Biochemist: The target is a thioesterase superfamily protein from Alphaproteobacteria.

Its sequence is: MTDDLLEETLLPVPDGYEQMNWSRGFGRQIGPLYERQGEGQAYSRAFRVEEHHTNGMGNCHGGMLMAFADTAFGHAVTVAHHRYWVTVRLLTDFVSAAHLGDWVEGSAEITGEEDGFITVSGKIWVGERTVMTGSGVFKALGERP

The starting binder is: MSDTEIIIRNENGKVLDRVDESKVAGIRVDRADYRDNSRVVLFVALKDGPTKPYPIGASKKSQ

Modelled complex:
């Protein structure tokens, strides 16, 4: 009965998403996370809001949304340049809530780069509803294998 | 007004983007620091959409 109810109220993992295999660190603790590669440099990252992501009242914790934004927006650097990067600035506006069971997606696009500083404009959403908008400044480091 | 475009350039004159002025809610300039390196970053806030940041110049670290 509980599983049937969850099937009726929760969407399956959308087509094209694969679970990220983060086995260490903070990424493991905030997971599971998912990623989908689109055409060219298009991509998205995602997660299903589960109990451990919430503030205990059924809404995704703002801190979790910030953690997700960091990796979802920074991934633009990885996709475009295949370089390691660090976060220099992450500015966000919390526009609306994400709720227990929501499939939260995020992506960003590069708006500029100079001297290893890469700037991005990002968005986090549930379906047609914007949850967060943000700006990232990243410093690209060494090449990734 | 009919048609006004904001042209965003870095310190070397390279065009980074062109933005319809009618879509701009505000513009803010700030500094982004990493170790001894800095950049002056222009944050273009849009009326309907995410803010777009652009690295427009070098800055000497003052701290």
């Amino acid at each position: 009965m509980t599983d049937d109810l969850l099937e009726e109220t929760l969407l399956p993992v959308p087509d094209g998403y694969e679970q990220m295999n983060w086995s260490r660190g903070f990424g493991r603790q905030i997971g599971p996370l998912y990623e989908r590669q689109g055409e060219g440099q298009a991509y998205s990252r995602a997660f299903r809001v589960e109990e451990h992501h919430t503030n205990g009242m059924g809404n995704c914790h703002g801190g979790m949304l910030m953690a997700f934004a960091d990796t979802a927006f920074g991934h633009a650097v990885t996709v475009a340049h295949h370089r390691y990067w660090v976060t220099v600035r992450l500015l966000t506006d919390f526009v609306s809530a994400a709720h227990l069971g929501d499939w939260v997606e995020g992506s960003a696009e590069i708006t500029g780069e100079e001297d290893g500083f890469i700037t991005v404009s990002g968005k986090i959403w549930v379906g047609e509803r914007t949850v967060m908008t943000g700006s990232g400044v990243f410093k690209a480091l060494g090449e990734r294998p | 007004m009919s048609d006004t475009e904001i042209i965003i350039r870095n310190e070397n004159g390279k065009v980074l983007d062109r933005v319809d002025e009618s879509k701009v809610a505000g513009i803010r300039v700030d500094r982004a620091d990493y170790r001894d390196n800095s950049r002056v970053v222009l944050f273009v806030a849009l009326k309907d959409g995410p803010t777009k940041p652009y690295p427009i110049g070098a800055s000497k670290k003052s701290q």

Every structure and change in binding we discuss comes from computation, with nothing measured.

What happens with D33V, Y34F and R39I?

Structural biologist: Computed binding goes up, making this candidate our reference. Binder Phe34 keeps the tyrosine's place against target Val86, Val88, Phe117, Lys139 and Leu141, while binder Val33 stays peripheral. Ile39 gives up a salt bridge to target Asp115 but still meets Glu114 and Phe117. Less polar side chains may suit this largely greasy patch, though no single swap can take the credit.

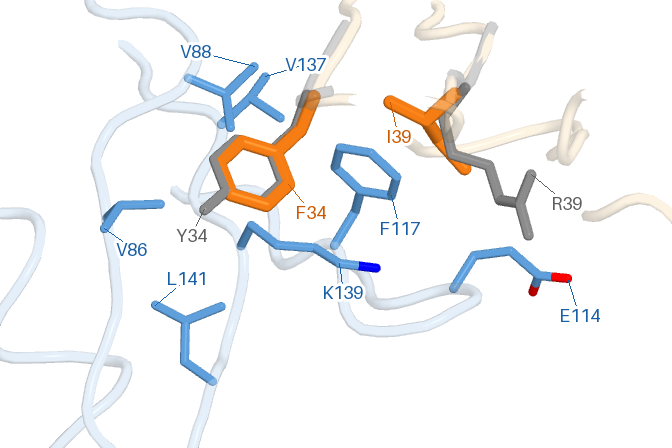
Y34F and R39I near target Val88, Glu114 and Phe117, with old side chains gray, new ones orange and target residues blue. Each close-up shows one of several predicted models, with close polar atoms joined by dashes; some don't hold up in repeat predictions, and the text doesn't count them.

Biochemist: And adding A32V and F43A?

Structural biologist: A predicted gain, so both carry forward. Binder Ala32 only grazes the target, whereas valine rests against its Val88, Arg89 and Val137. Better filling there plausibly outweighs losing Phe43's contact with target Leu91.

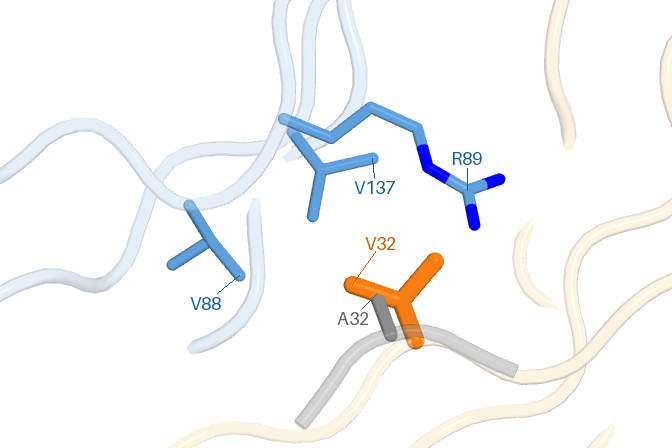
A32V beside target Val88, Arg89 and Val137.

Biochemist: What about D30Q, K52R and P53S?

Structural biologist: That candidate scores far below the reference. Binder Ser53 keeps the backbone hydrogen bonds to target Thr111 and Thr119, but loses the proline ring's fit against Thr111, Val120, Ser121 and Ser135. Gln30 reduces the salt bridge with target Arg89 to a hydrogen bond. Arg52's new bridge to target Glu109 apparently cannot compensate.

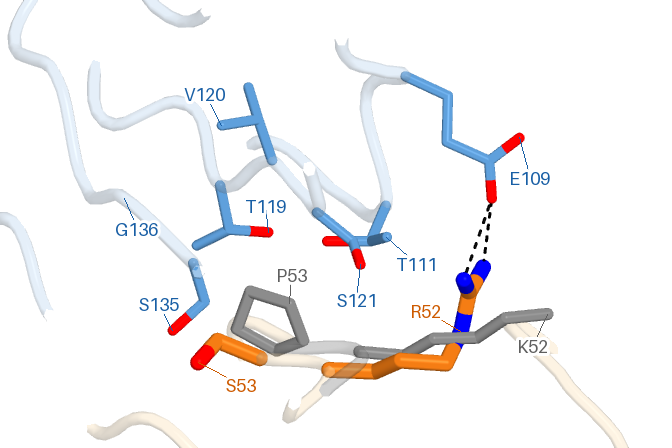
P53S and K52R near target Glu109, Thr111 and Thr119.

Biochemist: How do N37E and P50L fare?

Structural biologist: They are predicted to be advantageous, and join the reference. Binder Glu37 stays against target Phe117 and adds a salt bridge to Lys139. Leu50 keeps target Thr133 and touches Lys123 in place of Gly122, while binder Gly49 gains a backbone hydrogen bond to target Thr133. The charge pair, the adjusted strand or both could be responsible.

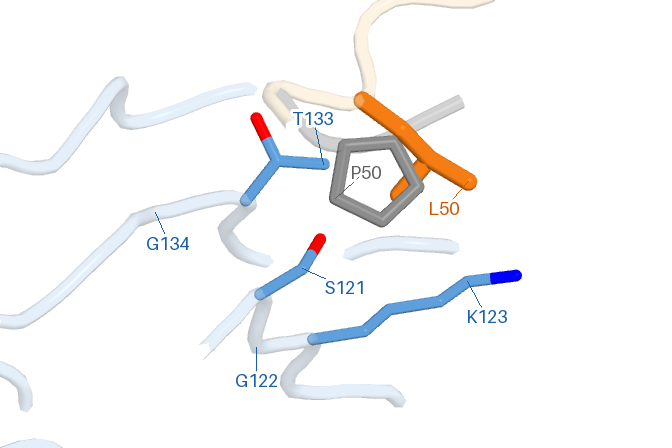
P50L beside target Gly122, Lys123 and Thr133.

Biochemist: What follows from E37L, S38A and G49P?

Structural biologist: A large predicted loss, with no reliable placement of the binder. Leucine cannot pair with target Lys139, and proline may disturb the backbone bond to target Thr133, but that is inference.

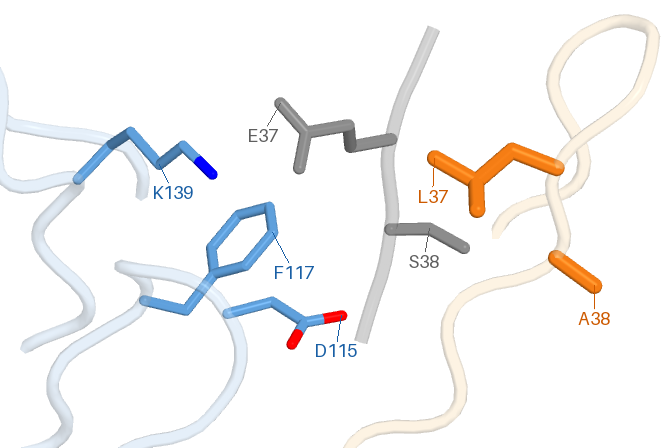
E37L and S38A, laid onto the reference's pose, near target Phe117 and Lys139.

Biochemist: And R31K with E37D?

Structural biologist: They are predicted to be tolerated, with no real change, so the reference stands. Binder Asp37 retains target Phe117 and the Lys139 bridge, although it sits near the like-charged Asp115. Either residue at binder position 31 only brushes target Arg89.

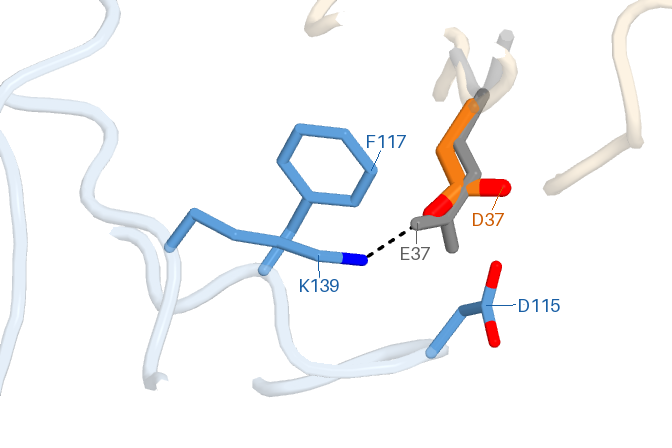
E37D among target Asp115, Phe117 and Lys139.

Biochemist: What do V33I and E37V do?

Structural biologist: Computed binding goes down. Binder Val37 still touches target Phe117 but cannot bridge to Lys139, suggesting that the charge matters. Ile33 makes no lasting contact, and neighbouring Val32 slips off target Val88 and Val137, which may also contribute.

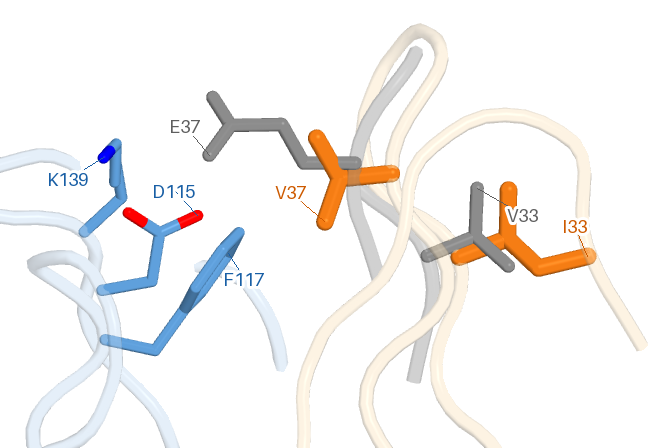
E37V and V33I, with target Phe117 and Lys139.

Biochemist: How about T51V and Y54N?

Structural biologist: The pair is predicted to be very damaging, and the bound arrangement is uncertain. In the reference, binder Thr51 bonds through its backbone to target Ser121, and Tyr54 leans on target Thr111. Valine could keep a backbone bond, so the missing aromatic ring is a suspect, though the contacts cannot settle it.

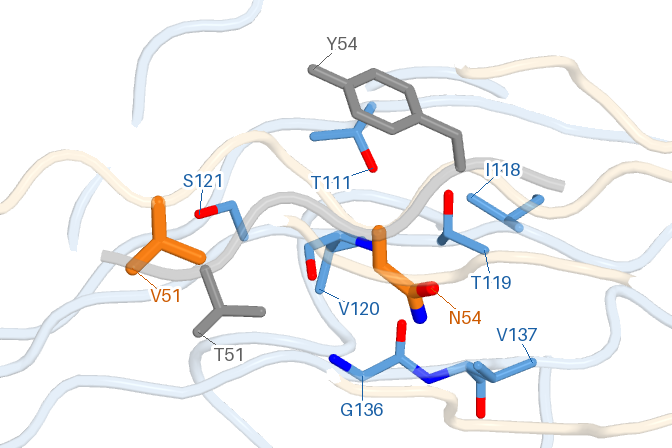
T51V and Y54N, laid onto the reference's pose, near target Thr111 and Ser121.

Biochemist: And I39R, K52R and P53S together?

Structural biologist: Computed binding drops sharply, and no trustworthy complex emerges. Binder Ile39 normally touches target Phe117, while Lys52 hardly engages the target. Removing the binder's closely fitted Pro53 ring is again a plausible cause, but K52R accompanies it both times.

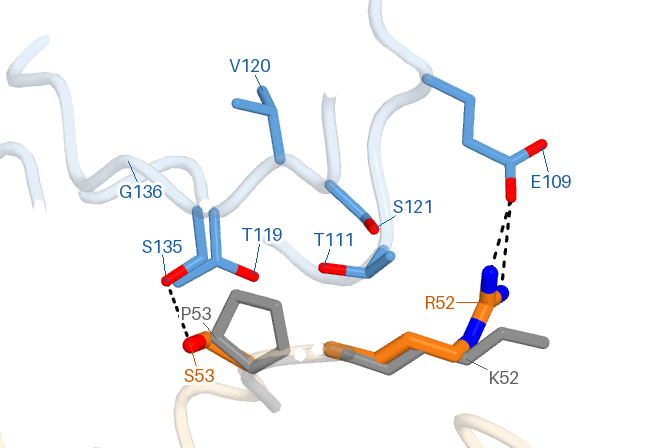
P53S and K52R, with target Thr111, Thr119 and Ser121.

Biochemist: What if I39R and P53S come with P55L?

Structural biologist: This candidate is predicted to bind much more weakly. Binder Arg39 recovers the bridge to target Asp115, and Leu55 trades target Gly112 for Phe117. Ser53 hydrogen-bonds to target Ser135 but loses most of the ring's packing, and Tyr54 leaves target Thr111. New polar contacts seem a poor substitute for the prolines.

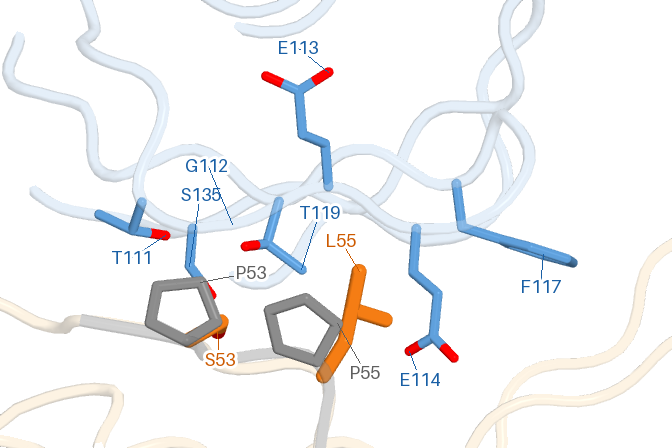
P53S and P55L along target Thr111, Gly112 and Thr119.

Biochemist: What about D30W, I39M and P55T?

Structural biologist: They score far below the reference. Binder Trp30 lies against target Arg89 and Leu91 but forfeits the salt bridge. Thr55 hydrogen-bonds to the backbone of target Glu113 while losing Glu114 and Thr119, and Met39 picks up target Glu114. The lost charge pair or proline's lost rigidity could explain it.

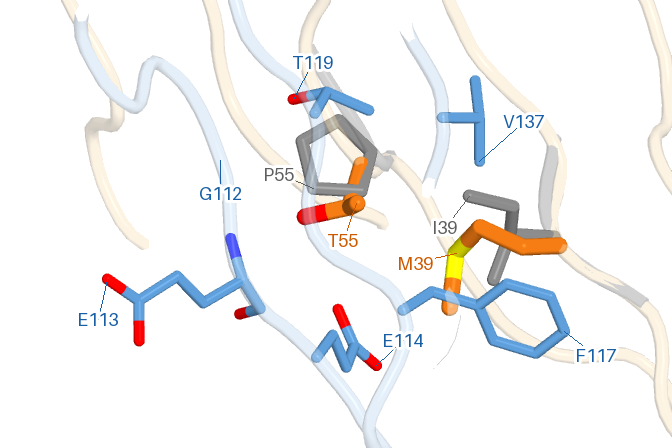
P55T and I39M near target Glu113, Glu114 and Phe117.

Biochemist: And F34D with P53Y?

Structural biologist: A large predicted loss, without a dependable pose to inspect. Aspartate would put a charge against target Val86, Val88 and Phe117, and tyrosine may be too bulky for the site of binder Pro53.

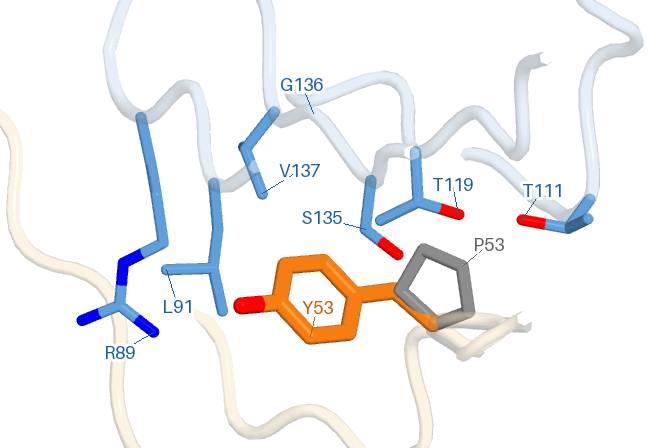
P53Y, with target Thr111, Thr119 and Ser135.

Biochemist: How do V33L and E37D compare?

Structural biologist: They score about level with the reference, which stays. Binder Leu33, like valine, only skims target Val88. Asp37 again holds the bridge to target Lys139, so either acid appears to serve.

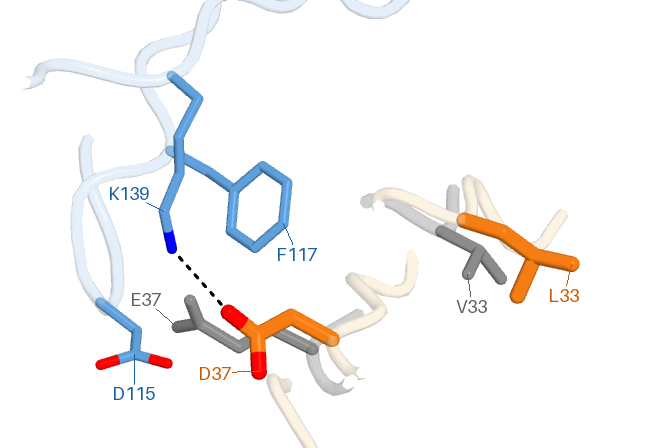
E37D and V33L, with target Asp115, Phe117 and Lys139.

Biochemist: What comes of G49S and P55K?

Structural biologist: They are predicted to be severely damaging, and the binder cannot be placed with confidence. Lysine might seem suited to target Glu113 and Glu114, but it removes the ring resting against them. Serine may also restrict the binder's backbone where Gly49 bonds to target Thr133.

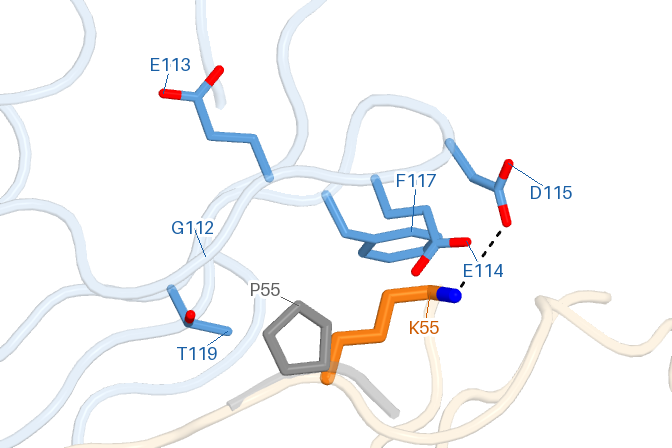
P55K beside target Gly112, Glu113 and Glu114.

Biochemist: And S38D with I39N?

Structural biologist: That candidate is predicted to bind more weakly. Binder Asn39 keeps target Phe117 and hydrogen-bonds to Asp115, while binder position 38 remains marginal. Elsewhere, Val32 exchanges target Val88 for Phe117, and Ala58 leaves target Asp115. Extra polarity beside an aromatic ring may be costly, but the contacts give no clear answer.

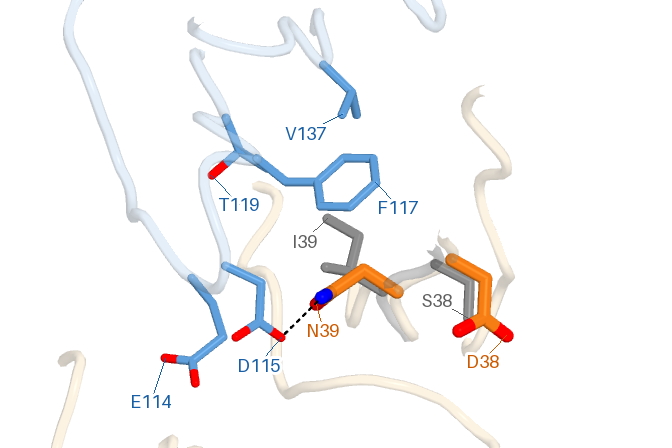
I39N and S38D near target Glu114, Asp115 and Phe117.

Biochemist: What about E37R and P53R?

Structural biologist: Computed binding falls steeply, leaving no credible docked structure. Binder Arg37 would face target Lys139 with a like charge, and a long, flexible Arg53 is unlikely to reproduce proline's compact fit.

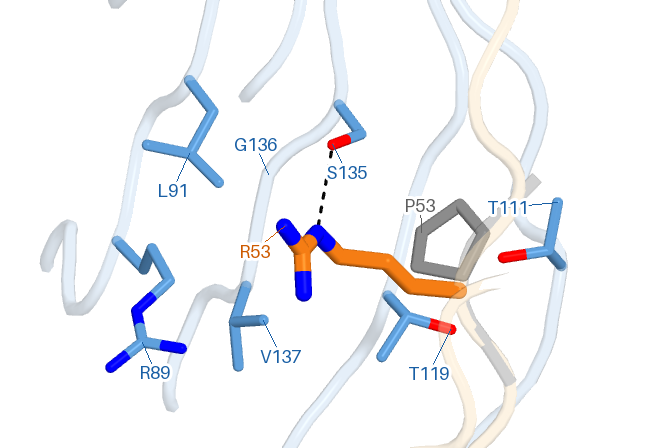
P53R, with target Thr111, Thr119 and Ser135.

Biochemist: How do E11R, E37N and P55L fare?

Structural biologist: They bring a large predicted loss. Binder Arg11 removes a like-charge approach to target Glu114 but finds no stable partner, and Asn37 loses the bridge to target Lys139. Leu55 keeps proline's contacts and adds target Phe117, yet binder Tyr54 and Val32 lose packing. Proline may therefore matter for backbone shape as well as contact.

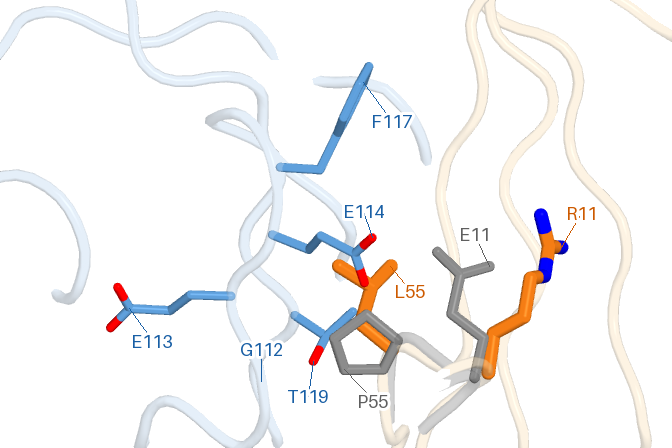
P55L and E11R, with target Glu113, Glu114 and Phe117.

Biochemist: And V32Y with S38L?

Structural biologist: The candidate scores far below the reference. Binder Tyr32 keeps target Arg89 and Val137 but loses Val88, and Asp30's bridge to target Arg89 disappears. Leu38 has no lasting hold on the target. The larger ring probably disrupts the fit around the charge pair.

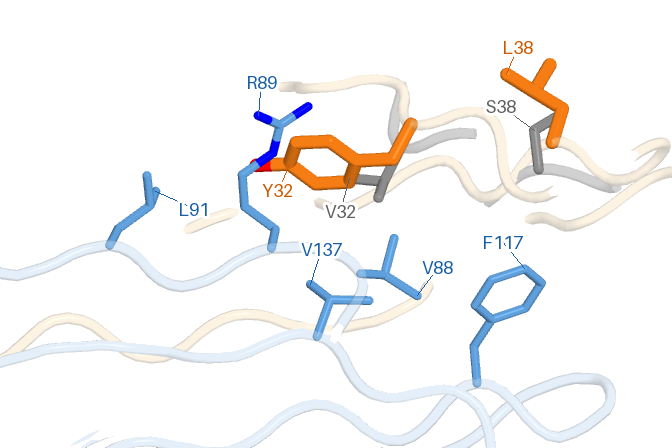
V32Y and S38L, with target Val88, Arg89 and Val137.

Biochemist: What do E37I and P55A do?

Structural biologist: They are predicted to be strongly damaging. Binder Ile37 retains target Phe117 without the Lys139 bridge. Ala55 loses target Gly112 and Glu113 and scarcely reaches Glu114 and Thr119, so both swaps plausibly contribute.

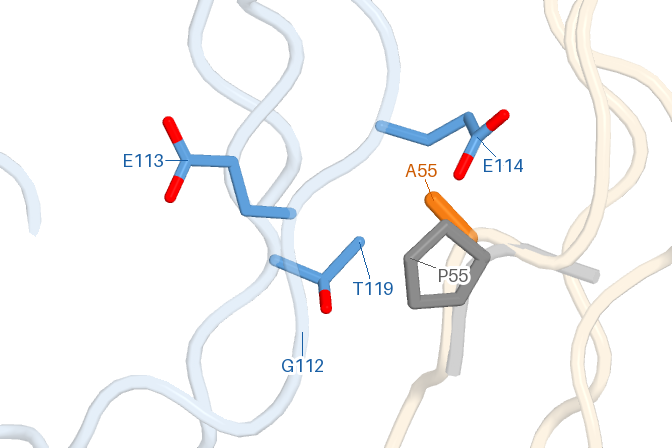
P55A beside target Gly112, Glu113, Glu114 and Thr119.

Biochemist: Which design comes out best overall?

Structural biologist: The reference carrying A32V, D33V, Y34F, N37E, R39I, F43A and P50L. It is predicted to bind far more tightly than the start, with a confidently modelled interface.

Its sequence is: MSDTEIIIRNENGKVLDRVDESKVAGIRVDRVVFRDESIVVLAVALKDGLTKPYPIGASKKSQ

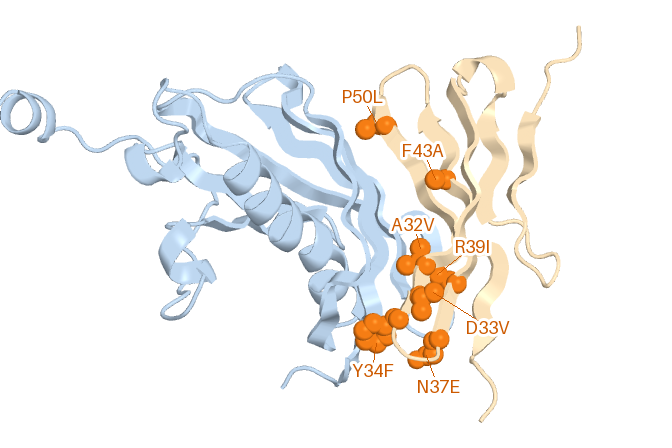
The whole final complex, with the target pale blue, the binder pale orange and side chains that differ from the start as orange spheres.

Biochemist: So what does this target want from a binder?

Structural biologist: The predictions favor close packing across the target's strands, supported by acids facing its basic residues. Since swaps always come in groups, each position's preference is inferred.

On the binder, that means a modest hydrophobic residue such as Val32 against target Val88 and Val137, with aromatic Phe34 and nonpolar Ile39 around target Phe117. Asp30 pairs with target Arg89, and glutamate or aspartate at 37 pairs with target Lys139. Along the binder's strand from 49 to 55, Gly49, Thr51 and Pro53 supply backbone hydrogen bonds, while Leu50, Tyr54 and the rings of Pro53 and Pro55 supply packing. Binder positions 31 and 33 can accept some conservative swaps.

The predictions disfavor removing either acid, putting a bulky ring at 32 or making 34 or 39 polar. Above all, they favor keeping Pro53 and Pro55, since every candidate replacing either shows a large computed loss, even when it gains hydrogen bonds or salt bridges.